Antibody variants against a Bacteroidota peptidyl-tRNA hydrolase

The target is peptidyl-tRNA hydrolase from Bacteroidota, whose residues carry no prefix: MANNEPKQVLVWRADLRNSNGQKVRTGKIAAQLAHASLGAILNYNLCDYTKLPTPVRQWLEGRFTKICVSVDSEHELLEIYNKAIQTGINVKLIKDAGLTEFNGVPTLTCLCLGPDYPSVIDPITSHLRLL

The starting antibody Fv, with heavy (H:) and light (L:) chains each numbered sequentially: VH: EVQLQESGPSLVKPSQTLSLTCSVTGDSIALTGRSWIRKFPGNKLEYMGYINYSGQTYYHPSLKSRISITRDTSKNQYYLQLNSVTTEDTATYYCASGPPDVWGAGTTVTVSS VL: DIVLTQSPATLSVTPGDSVSLSCRASQSLEQPPHWYQQKSHESPRLLIKYAKYLESGIPSRFSGSGSGTDFTLSINSVETEDFGMYFCQQGDSWILTFGGGTKLEIK

Structure prediction before any mutation:
């Protein structure tokens, strides 16, 4: 029996490298994903709680379940974003200013989908590998 | 293959309500947002609004007092209602899926006495 | 409200010419814009997503570039089938907007 609990799915660009050619530091990854998760919720008017979509309200009242997955390019990230928009799923795309890790170049780093039911999100993300 | 087809009147009188239907074939529409877009005689495109998978609607600010987008998922149909039309509403009306990569054939509506 | 300004409004060329069409946004775009072609008596067709990613089945003579507020559609060696209207479109807000269009016509 599949879990019907609403979730956020966070998508990280695993291809990203800092200015030294190294993987992005774990703390930066964590901060970027936290930004995406918060930004996705802030798309809603939280002051009118009774008008939130049911899965969003259930998520806020629950465990804040999150699944982190990855893609290997900007293009793949944007395809996930576009599919969410095409479906009408809440999504937040993050562009980092690039000041600390990316040599001052604004960089698309991650996104967050939902919160929503697995039946709505999984068609978009279930093929992606866990982070 | 997803196909969209607009239907409705080709002539509407000023002050009346324009009602159009978009019929979708080749896909179940339960998880897909739908939009209405129109092209004016001068080749200008206007995004009118859309309805997402959960039934929330978003309208162009210039139209929000006159427009209604609804759907019937059991019929795979979306609807446009535009109230109090004027001759400036004469256009070709398209339904489209998502950020629009699939468009209907379009239907031309003339608003005239 | 994001405004997309396309220039020129009309571009008259001979087949074989190479051309560039401009789309300028009133503010920096988070999602890069898409490009559409509309030929006479047809529905719009998506050419390029996210400023630079060519859609499947679109000839390689089409390309896109740009970032921030300035975006360009380029056609290398225009063919007779390329004449028609070209629109850019942004999706940063929930209300999508189109540019005013560029008409590509035979000289």
């Amino acid at each position: 029996m599949a879990n019907n609990e609403p979730k956020q799915v966070l998508v990280w660009r695993a291809d990203l490298r800092n200015s030294n050619g190294q993987k992005v530091r774990t703390g930066k990854i964590a901060a970027q994903l936290a930004h995406a998760s918060l930004g996705a919720i802030l798309n809603y008017n939280l002051c009118d709680y009774t008008k939130l979509p049911t899965p969003v309200r259930q998520w806020l009242e629950g465990r804040f379940t999150k699944i982190c997955v990855s893609v290997d390019s900007e293009h793949e990230l944007l395809e996930i974003y576009n599919k969410a928009i095409q479906t009408g799923i809440n999504v937040k795309l993050i562009k980092d200013a690039g000041l600390t890790e990316f040599n001052g170049v604004p960089t698309l780093t991650c996104l967050c989908l939902g919160p929503d039911y697995p039946s709505v999100i999984d068609p978009i993300t279930s093929h992606l590998r866990l982070l | 293959e997803v196909q969209l087809q607009e239907s409705g009147p080709s002539l509407v009188k000023p002050s009346q309500t324009l009602s159009l239907t978009c019929s979708v074939t080749g896909d179940s529409i339960a998880l897909t947002g739908r939009s209405w877009i129109r092209k004016f005689p001068g080749n200008k495109l206007e995004y009118m609004g859309y309805i997402n998978y959960s039934g929330q609607t978003y309208y162009h600010p210039s139209l929000k007092s006159r427009i209604s987008i609804t759907r019937d998922t059991s019929k795979n149909q979306y609807y446009l209602q535009l109230n109090s039309v004027t001759t400036e509403d004469t256009a070709t009306y398209y339904c489209a899926s998502g950020p629009p990569d699939v468009w209907g054939a379009g239907t031309t509506v003339t608003v005239s006495s | 409200d994001i405004v997309l300004t396309q220039s020129p409004a009309t571009l008259s060329v001979t087949p074989g010419d190479s051309v560039s069409l401009s789309c300028r946004a009133s503010q920096s775009l988070e999602q890069p814009p898409h490009w559409y072609q509309q030929k006479s008596h047809e529905s719009p067709r998506l050419l390029i997503k996210y400023a630079k990613y060519l859609e499947s089945g679109i000839p390689s003579r089409f390309s896109g570039s740009g970032s921030g507020t300035d975006f360009t559609l380029s056609i290398n060696s225009v063919e007779t089938e390329d004449f028609g209207m070209y629109f850019c479109q942004q999706g940063d807000s929930w209300i999508l907007t189109f540019g005013g269009g560029t008409k590509l016509e035979i000289k």

All structures and outcomes here come from computation, and none has been measured.

Problem. The first variant swaps Q to K at position L:31. In the starting design, its parent, this CDR-L1 glutamine rests against Y81. How does lysine fare?

Solution. It ranks far lower, and the model cannot place the variant reliably. A positive charge may suit the surface around Y81 less well than a neutral amide.

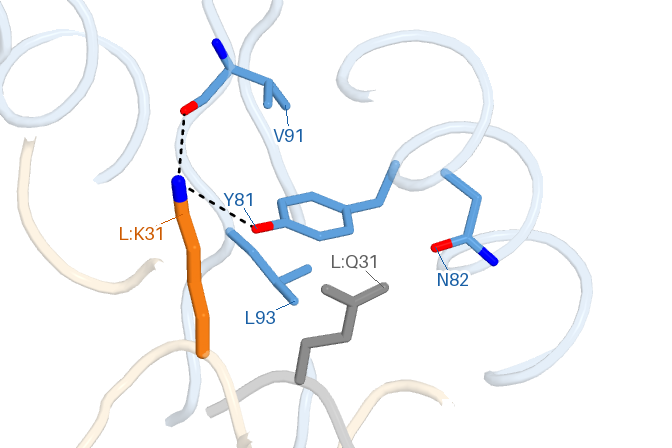
Q to K at position L:31, with the old side chain gray, the new one orange, and target residues Y81, N82, V91 and L93 blue. Throughout, dashed lines are the polar contacts of just the one model drawn; the description keeps to bonds found in a majority of the models.

Problem. The swap is Y to N at position L:53, in CDR-L2. The tyrosine hydrogen-bonds to E74 and lies against H75. What does asparagine do?

Solution. The calculation strongly disfavors it, leaving no dependable structure. Asparagine is probably too short to reach E74 and cover H75.

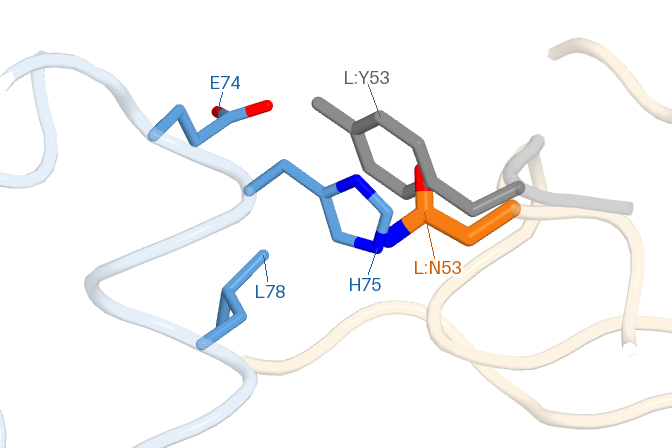
Y to N at position L:53, overlaid on the parent's pose beside E74, H75 and L78.

Problem. The same partner of E74 and H75 changes again, Y to H at position L:53. How does histidine compare with the parent?

Solution. It is much less likely to bind, by the model, and its placement is uncertain. A ring alone seems insufficient: both swaps suggest a need for tyrosine's reach and hydroxyl.

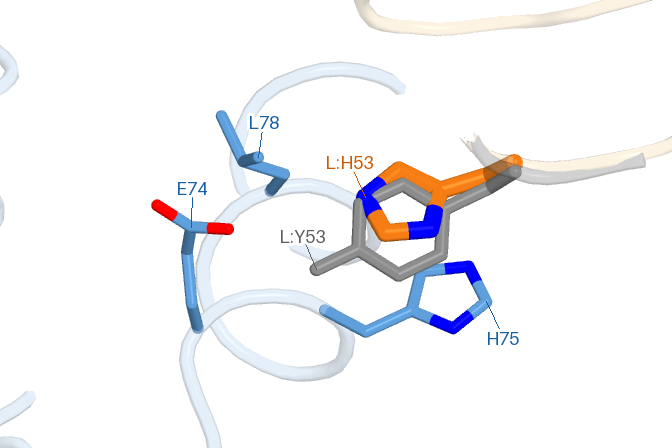
Y to H at position L:53, overlaid on the parent's pose beside E74, H75 and L78.

Problem. H:Q56, in CDR-H2, only grazes P53. What follows from Q to G at position H:56?

Solution. The variant ranks lower and has no trustworthy pose. So faint a contact hardly explains this, though glycine may loosen the loop.

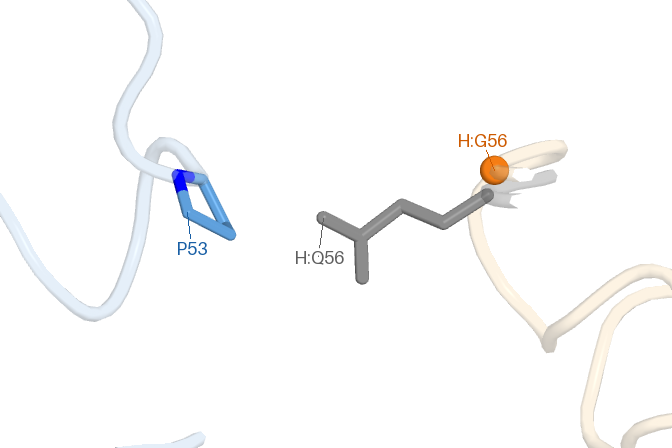
Q to G at position H:56, overlaid on the parent's pose near P53.

Problem. The swap is Y to P at position L:50. This CDR-L2 tyrosine presses against L78 and N82, hydrogen-bonding to N82 and the backbone of L78. What is the effect?

Solution. Proline is predicted to diminish binding sharply, and the model settles on no clear arrangement. It cannot supply the tyrosine's hydrogen bonds and may also distort the loop.

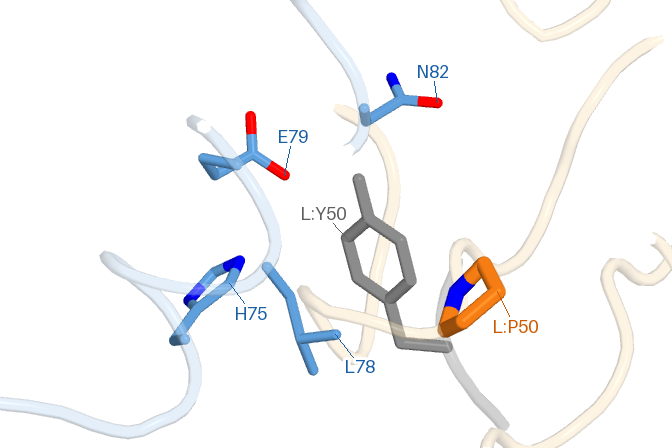
Y to P at position L:50, overlaid on the parent's pose with H75, L78, E79 and N82.

Problem. L:L96, in CDR-L3, makes no consistent contact with the target. How does L to W at position L:96 rank?

Solution. It ranks higher and becomes the parent. The tryptophan lies against I85, and L:P32 now meets L78. The larger side chain probably reaches a hydrophobic surface that leucine cannot.

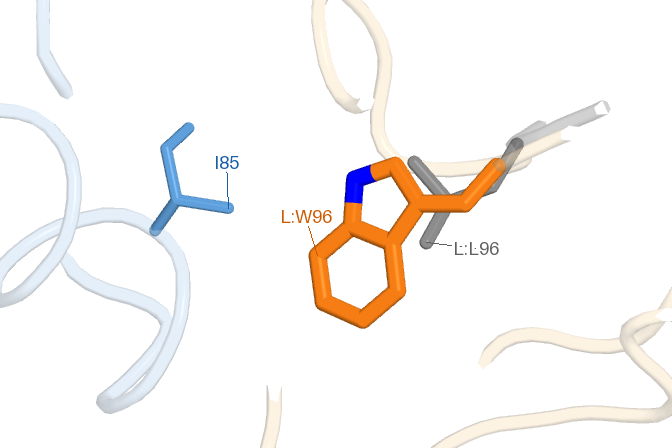
L to W at position L:96, beside I85.

Problem. This variant pairs G to A at position H:33 with P to S at position H:99. The CDR-H1 glycine bonds backbone to backbone with Q86, while the CDR-H3 proline brushes N82 and Q86. What results?

Solution. The pair is computed to be unfavorable. H:A33 keeps the backbone bond and H:S99 gains a hydrogen bond to N82, but L:Y50 loses one to E79. The added methyl may crowd the interface, although neither swap is tested alone.

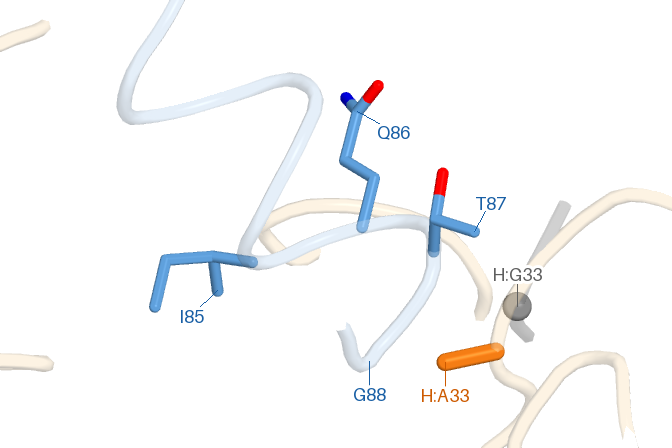
G to A at position H:33, beside I85, Q86, T87 and G88.

Problem. Three swaps come together: L to K at position H:31, P to S at position H:99, and E to V at position L:30. The old contacts are all faint: H:L31 with T87, H:P99 with N82 and Q86, and L:E30 with L93, K95 and L108. How does the variant fare?

Solution. The calculation favors it, and all three swaps carry forward. H:S99 hydrogen-bonds to N82 and Q86, L:V30 nestles against L93, and H:K31 only skims T87. The new polar and hydrophobic contacts plausibly help, but their contributions cannot be separated.

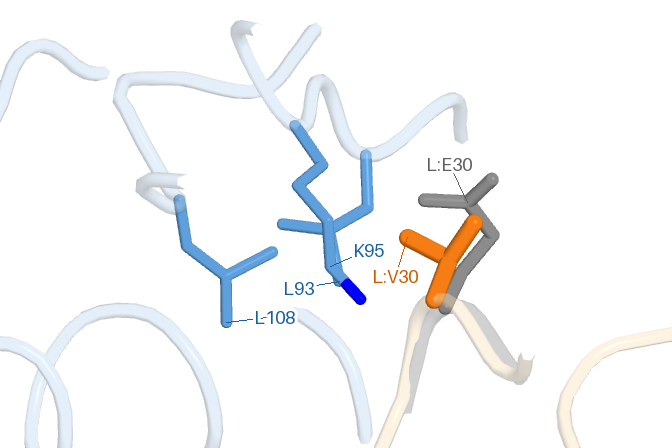
E to V at position L:30, beside L93, K95 and L108.

Problem. The swaps are S to R at position L:28, K to S at position L:49, and D to S at position L:92. The framework residue L:K49 forms a salt bridge with E79, while L:S28 grazes K95 and L:D92 grazes Y81. What happens?

Solution. This variant ranks far below the parent and yields no reliable complex. Serine cannot keep the salt bridge, but either of the other swaps could also be responsible.

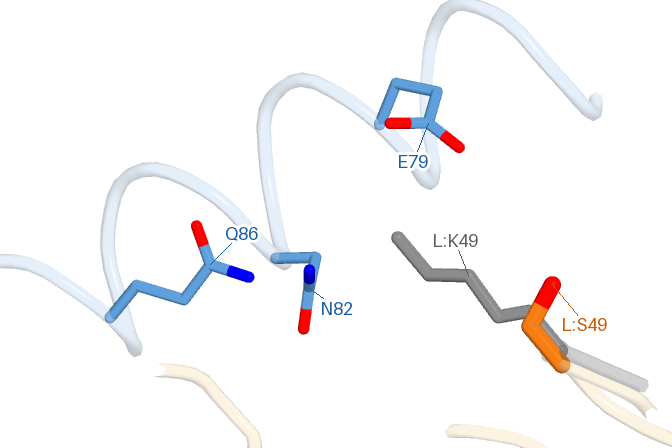
K to S at position L:49, with E79, N82 and Q86.

Problem. H:N52 sits against G88, and L:H34 lightly touches N82. What comes of N to Y at position H:52 together with H to T at position L:34?

Solution. The combination is predicted to diminish binding. H:Y52 still meets G88, and L:T34 has no lasting contact. H:Y53 loses its hydrogen bonds to T87 and D116 and its packing against V120, perhaps displaced by its bulkier neighbor, though the light-chain swap may contribute.

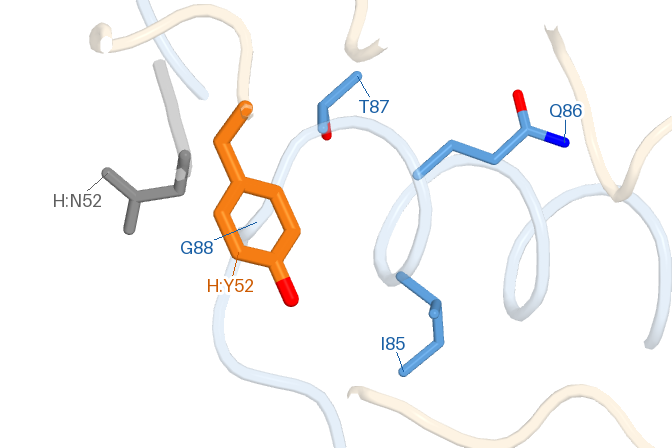
N to Y at position H:52, beside I85, Q86, T87 and G88.

Problem. This variant has G to P at position H:33, N to I at position H:52, and S to A at position H:99. In the parent, H:G33 bonds to the Q86 backbone, H:N52 rests on G88, and H:S99 bonds to N82 and Q86. Where does it rank?

Solution. It ranks far lower. H:P33 lies against Q86, H:I52 meets Q86 and T87, and H:A99 merely brushes Q86. The H:G98 backbone gains a bond to Q86, but H:Y53 loses the same three interactions. Proline has no backbone NH and alanine no hydroxyl, so the new packing probably fails to repay the lost hydrogen bonds.

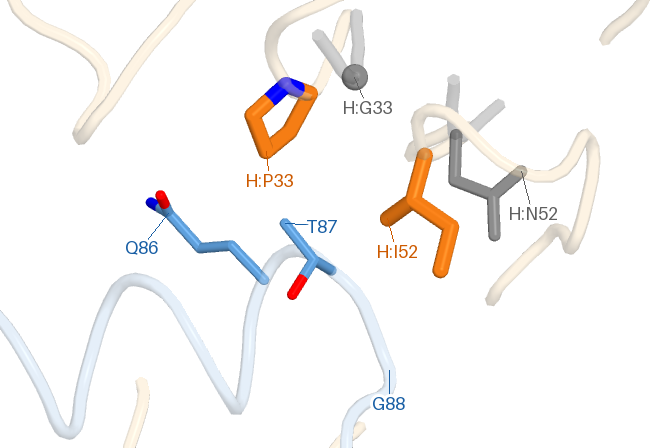
N to I at position H:52 and G to P at position H:33, near Q86, T87 and G88, with the parent overlaid on the new pose.

Problem. The swaps are G to F at position H:33 and D to Y at position L:92. The glycine shares a backbone bond with Q86, and the aspartate skims Y81. What do two aromatic rings do?

Solution. Together they are strongly disfavored by the calculation. H:F33 contacts Q86 without the backbone bond, and L:Y92 lies against Y81. H:N52 gains contact with T87 and H:G98 bonds to Q86, yet H:Y53 again loses its three interactions. Every replacement of H:G33 accompanies a lower rank, suggesting limited room there, though none is isolated.

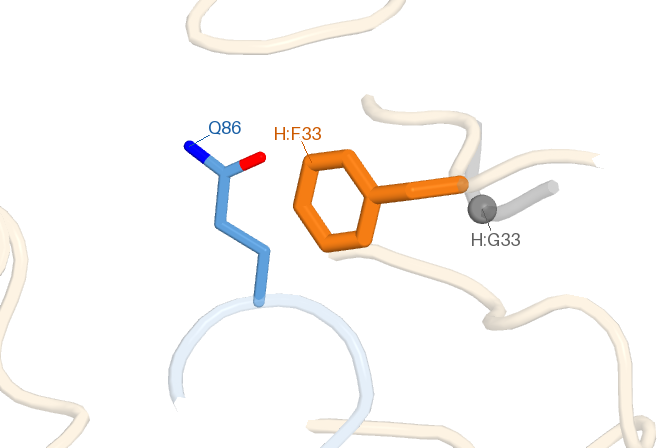
G to F at position H:33, near Q86, with the parent overlaid on the new pose.

Problem. H:T32, in CDR-H1, makes glancing contact with Q86 and T87. What follows from T to G at position H:32?

Solution. The rank is essentially unchanged, and the parent stays. Glycine still grazes Q86, and L:Y50 gains a hydrogen bond to N82. The threonine side chain seems to contribute little.

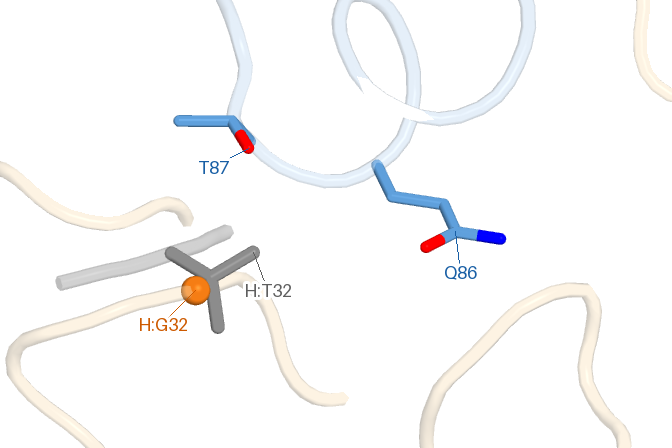
T to G at position H:32, beside Q86 and T87.

Problem. This variant joins T to K at position H:32 with Y to W at position H:53. The threonine brushes Q86 and T87. The CDR-H2 tyrosine covers T87, G88 and V120, hydrogen-bonds to D116, and shares a backbone bond with T87. What is the outcome?

Solution. By the model, the variant is less likely to bind. H:W53 covers T87, V120 and P123 but makes neither hydrogen bond, and H:K32 finds no steady partner. H:N52 gains packing and a bond with T87, while H:G33 and H:S99 lose bonds to Q86 and L:L29 loses its bond to K95. The larger ring, lacking a hydroxyl, may shift the whole binder, though the lysine could also matter.

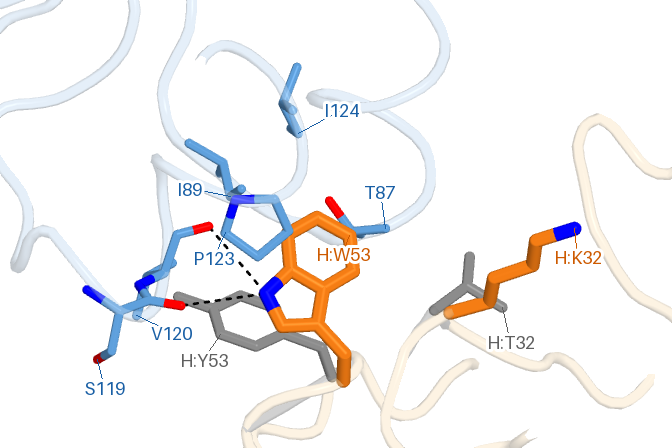
Y to W at position H:53 and T to K at position H:32, near T87, I89, V120 and P123, with the parent overlaid on the new pose.

Problem. L:P32 rests against L78, and L:W96 against I85. How does P to F at position L:32 fare with W to M at position L:96?

Solution. These swaps are computed to be unfavorable. L:F32 has no consistent contact, and L:M96 only grazes Q86. H:G98 gains a backbone bond to Q86, but the bonds from H:S99 to Q86 and L:L29 to K95 disappear. Giving up two hydrophobic contacts is a likely cause.

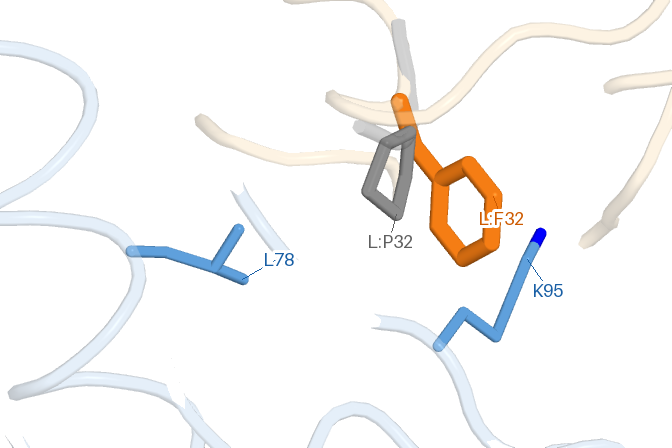
P to F at position L:32, with L78 and K95.

Problem. The swaps are G to L at position H:98 and P to L at position L:32. The CDR-H3 glycine skims Q86, and the proline rests against L78. What do the leucines do?

Solution. They are predicted to boost binding, and both are kept. H:L98 lies against Q86 and bonds to it through the backbone, while L:L32 has no steady contact. H:D101 and the H:S99 backbone gain bonds to Q86, and H:Y53 reaches I89. Lost are the H:S99 bond to N82, the L:K49 salt bridge and the L:Y50 contact with H75. Enclosing Q86 more fully may outweigh these losses, though neither swap can take sole credit.

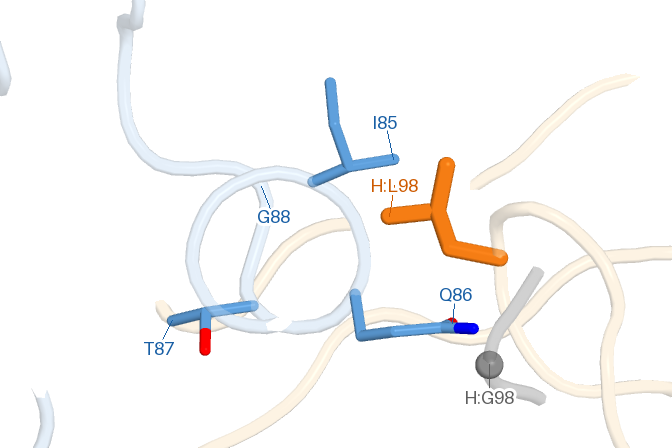
G to L at position H:98, near I85, Q86, T87 and G88, with the parent overlaid on the new pose.

This variant is the best overall, ranking far above the start with a confidently predicted interface: VH: EVQLQESGPSLVKPSQTLSLTCSVTGDSIAKTGRSWIRKFPGNKLEYMGYINYSGQTYYHPSLKSRISITRDTSKNQYYLQLNSVTTEDTATYYCASLSPDVWGAGTTVTVSS VL: DIVLTQSPATLSVTPGDSVSLSCRASQSLVQLPHWYQQKSHESPRLLIKYAKYLESGIPSRFSGSGSGTDFTLSINSVETEDFGMYFCQQGDSWIWTFGGGTKLEIK

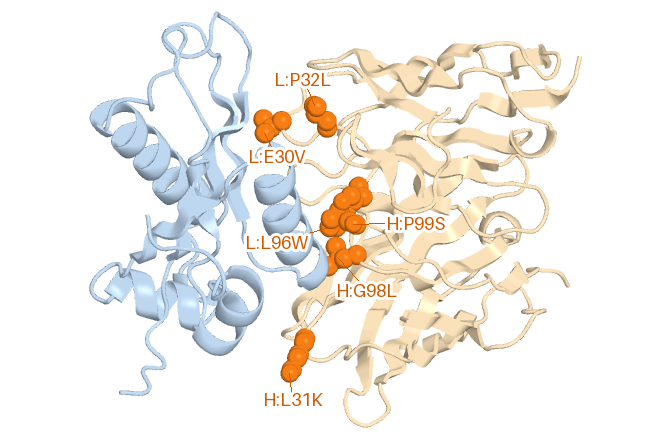
The final complex, with the target pale blue, the binder pale orange, and side chains that differ from the start as orange spheres.

The final design carries H:K31, H:L98, H:S99, L:V30, L:L32 and L:W96. The predictions favor a heavy chain that surrounds Q86 with hydrogen bonds, from the backbones of H:G33, H:L98 and H:S99 and the polar side chains of H:S99 and H:D101. Nearby, they favor a compact H:N52 against G88 and a tyrosine at H:53 that covers T87 to I89 and V120 while bonding to D116.

On the light chain, they favor tyrosines at L:50 and L:53 along the helix from E74 to N82, and neutral L:Q31 against Y81. L:K52 pairs with E74, and the L:L29 backbone bonds to K95. Hydrophobic side chains suit L93, met by L:V30, and I85. L:W96 reaches I85 when introduced, although L:W94 makes that contact in the final model.

The calculations argue against shortening the CDR-L2 tyrosines, or placing lysine at L:31 or glycine at H:56. Combined swaps also warn, less directly, against enlarging H:G33, H:N52 or H:Y53, where added bulk repeatedly comes with lost hydrogen bonds.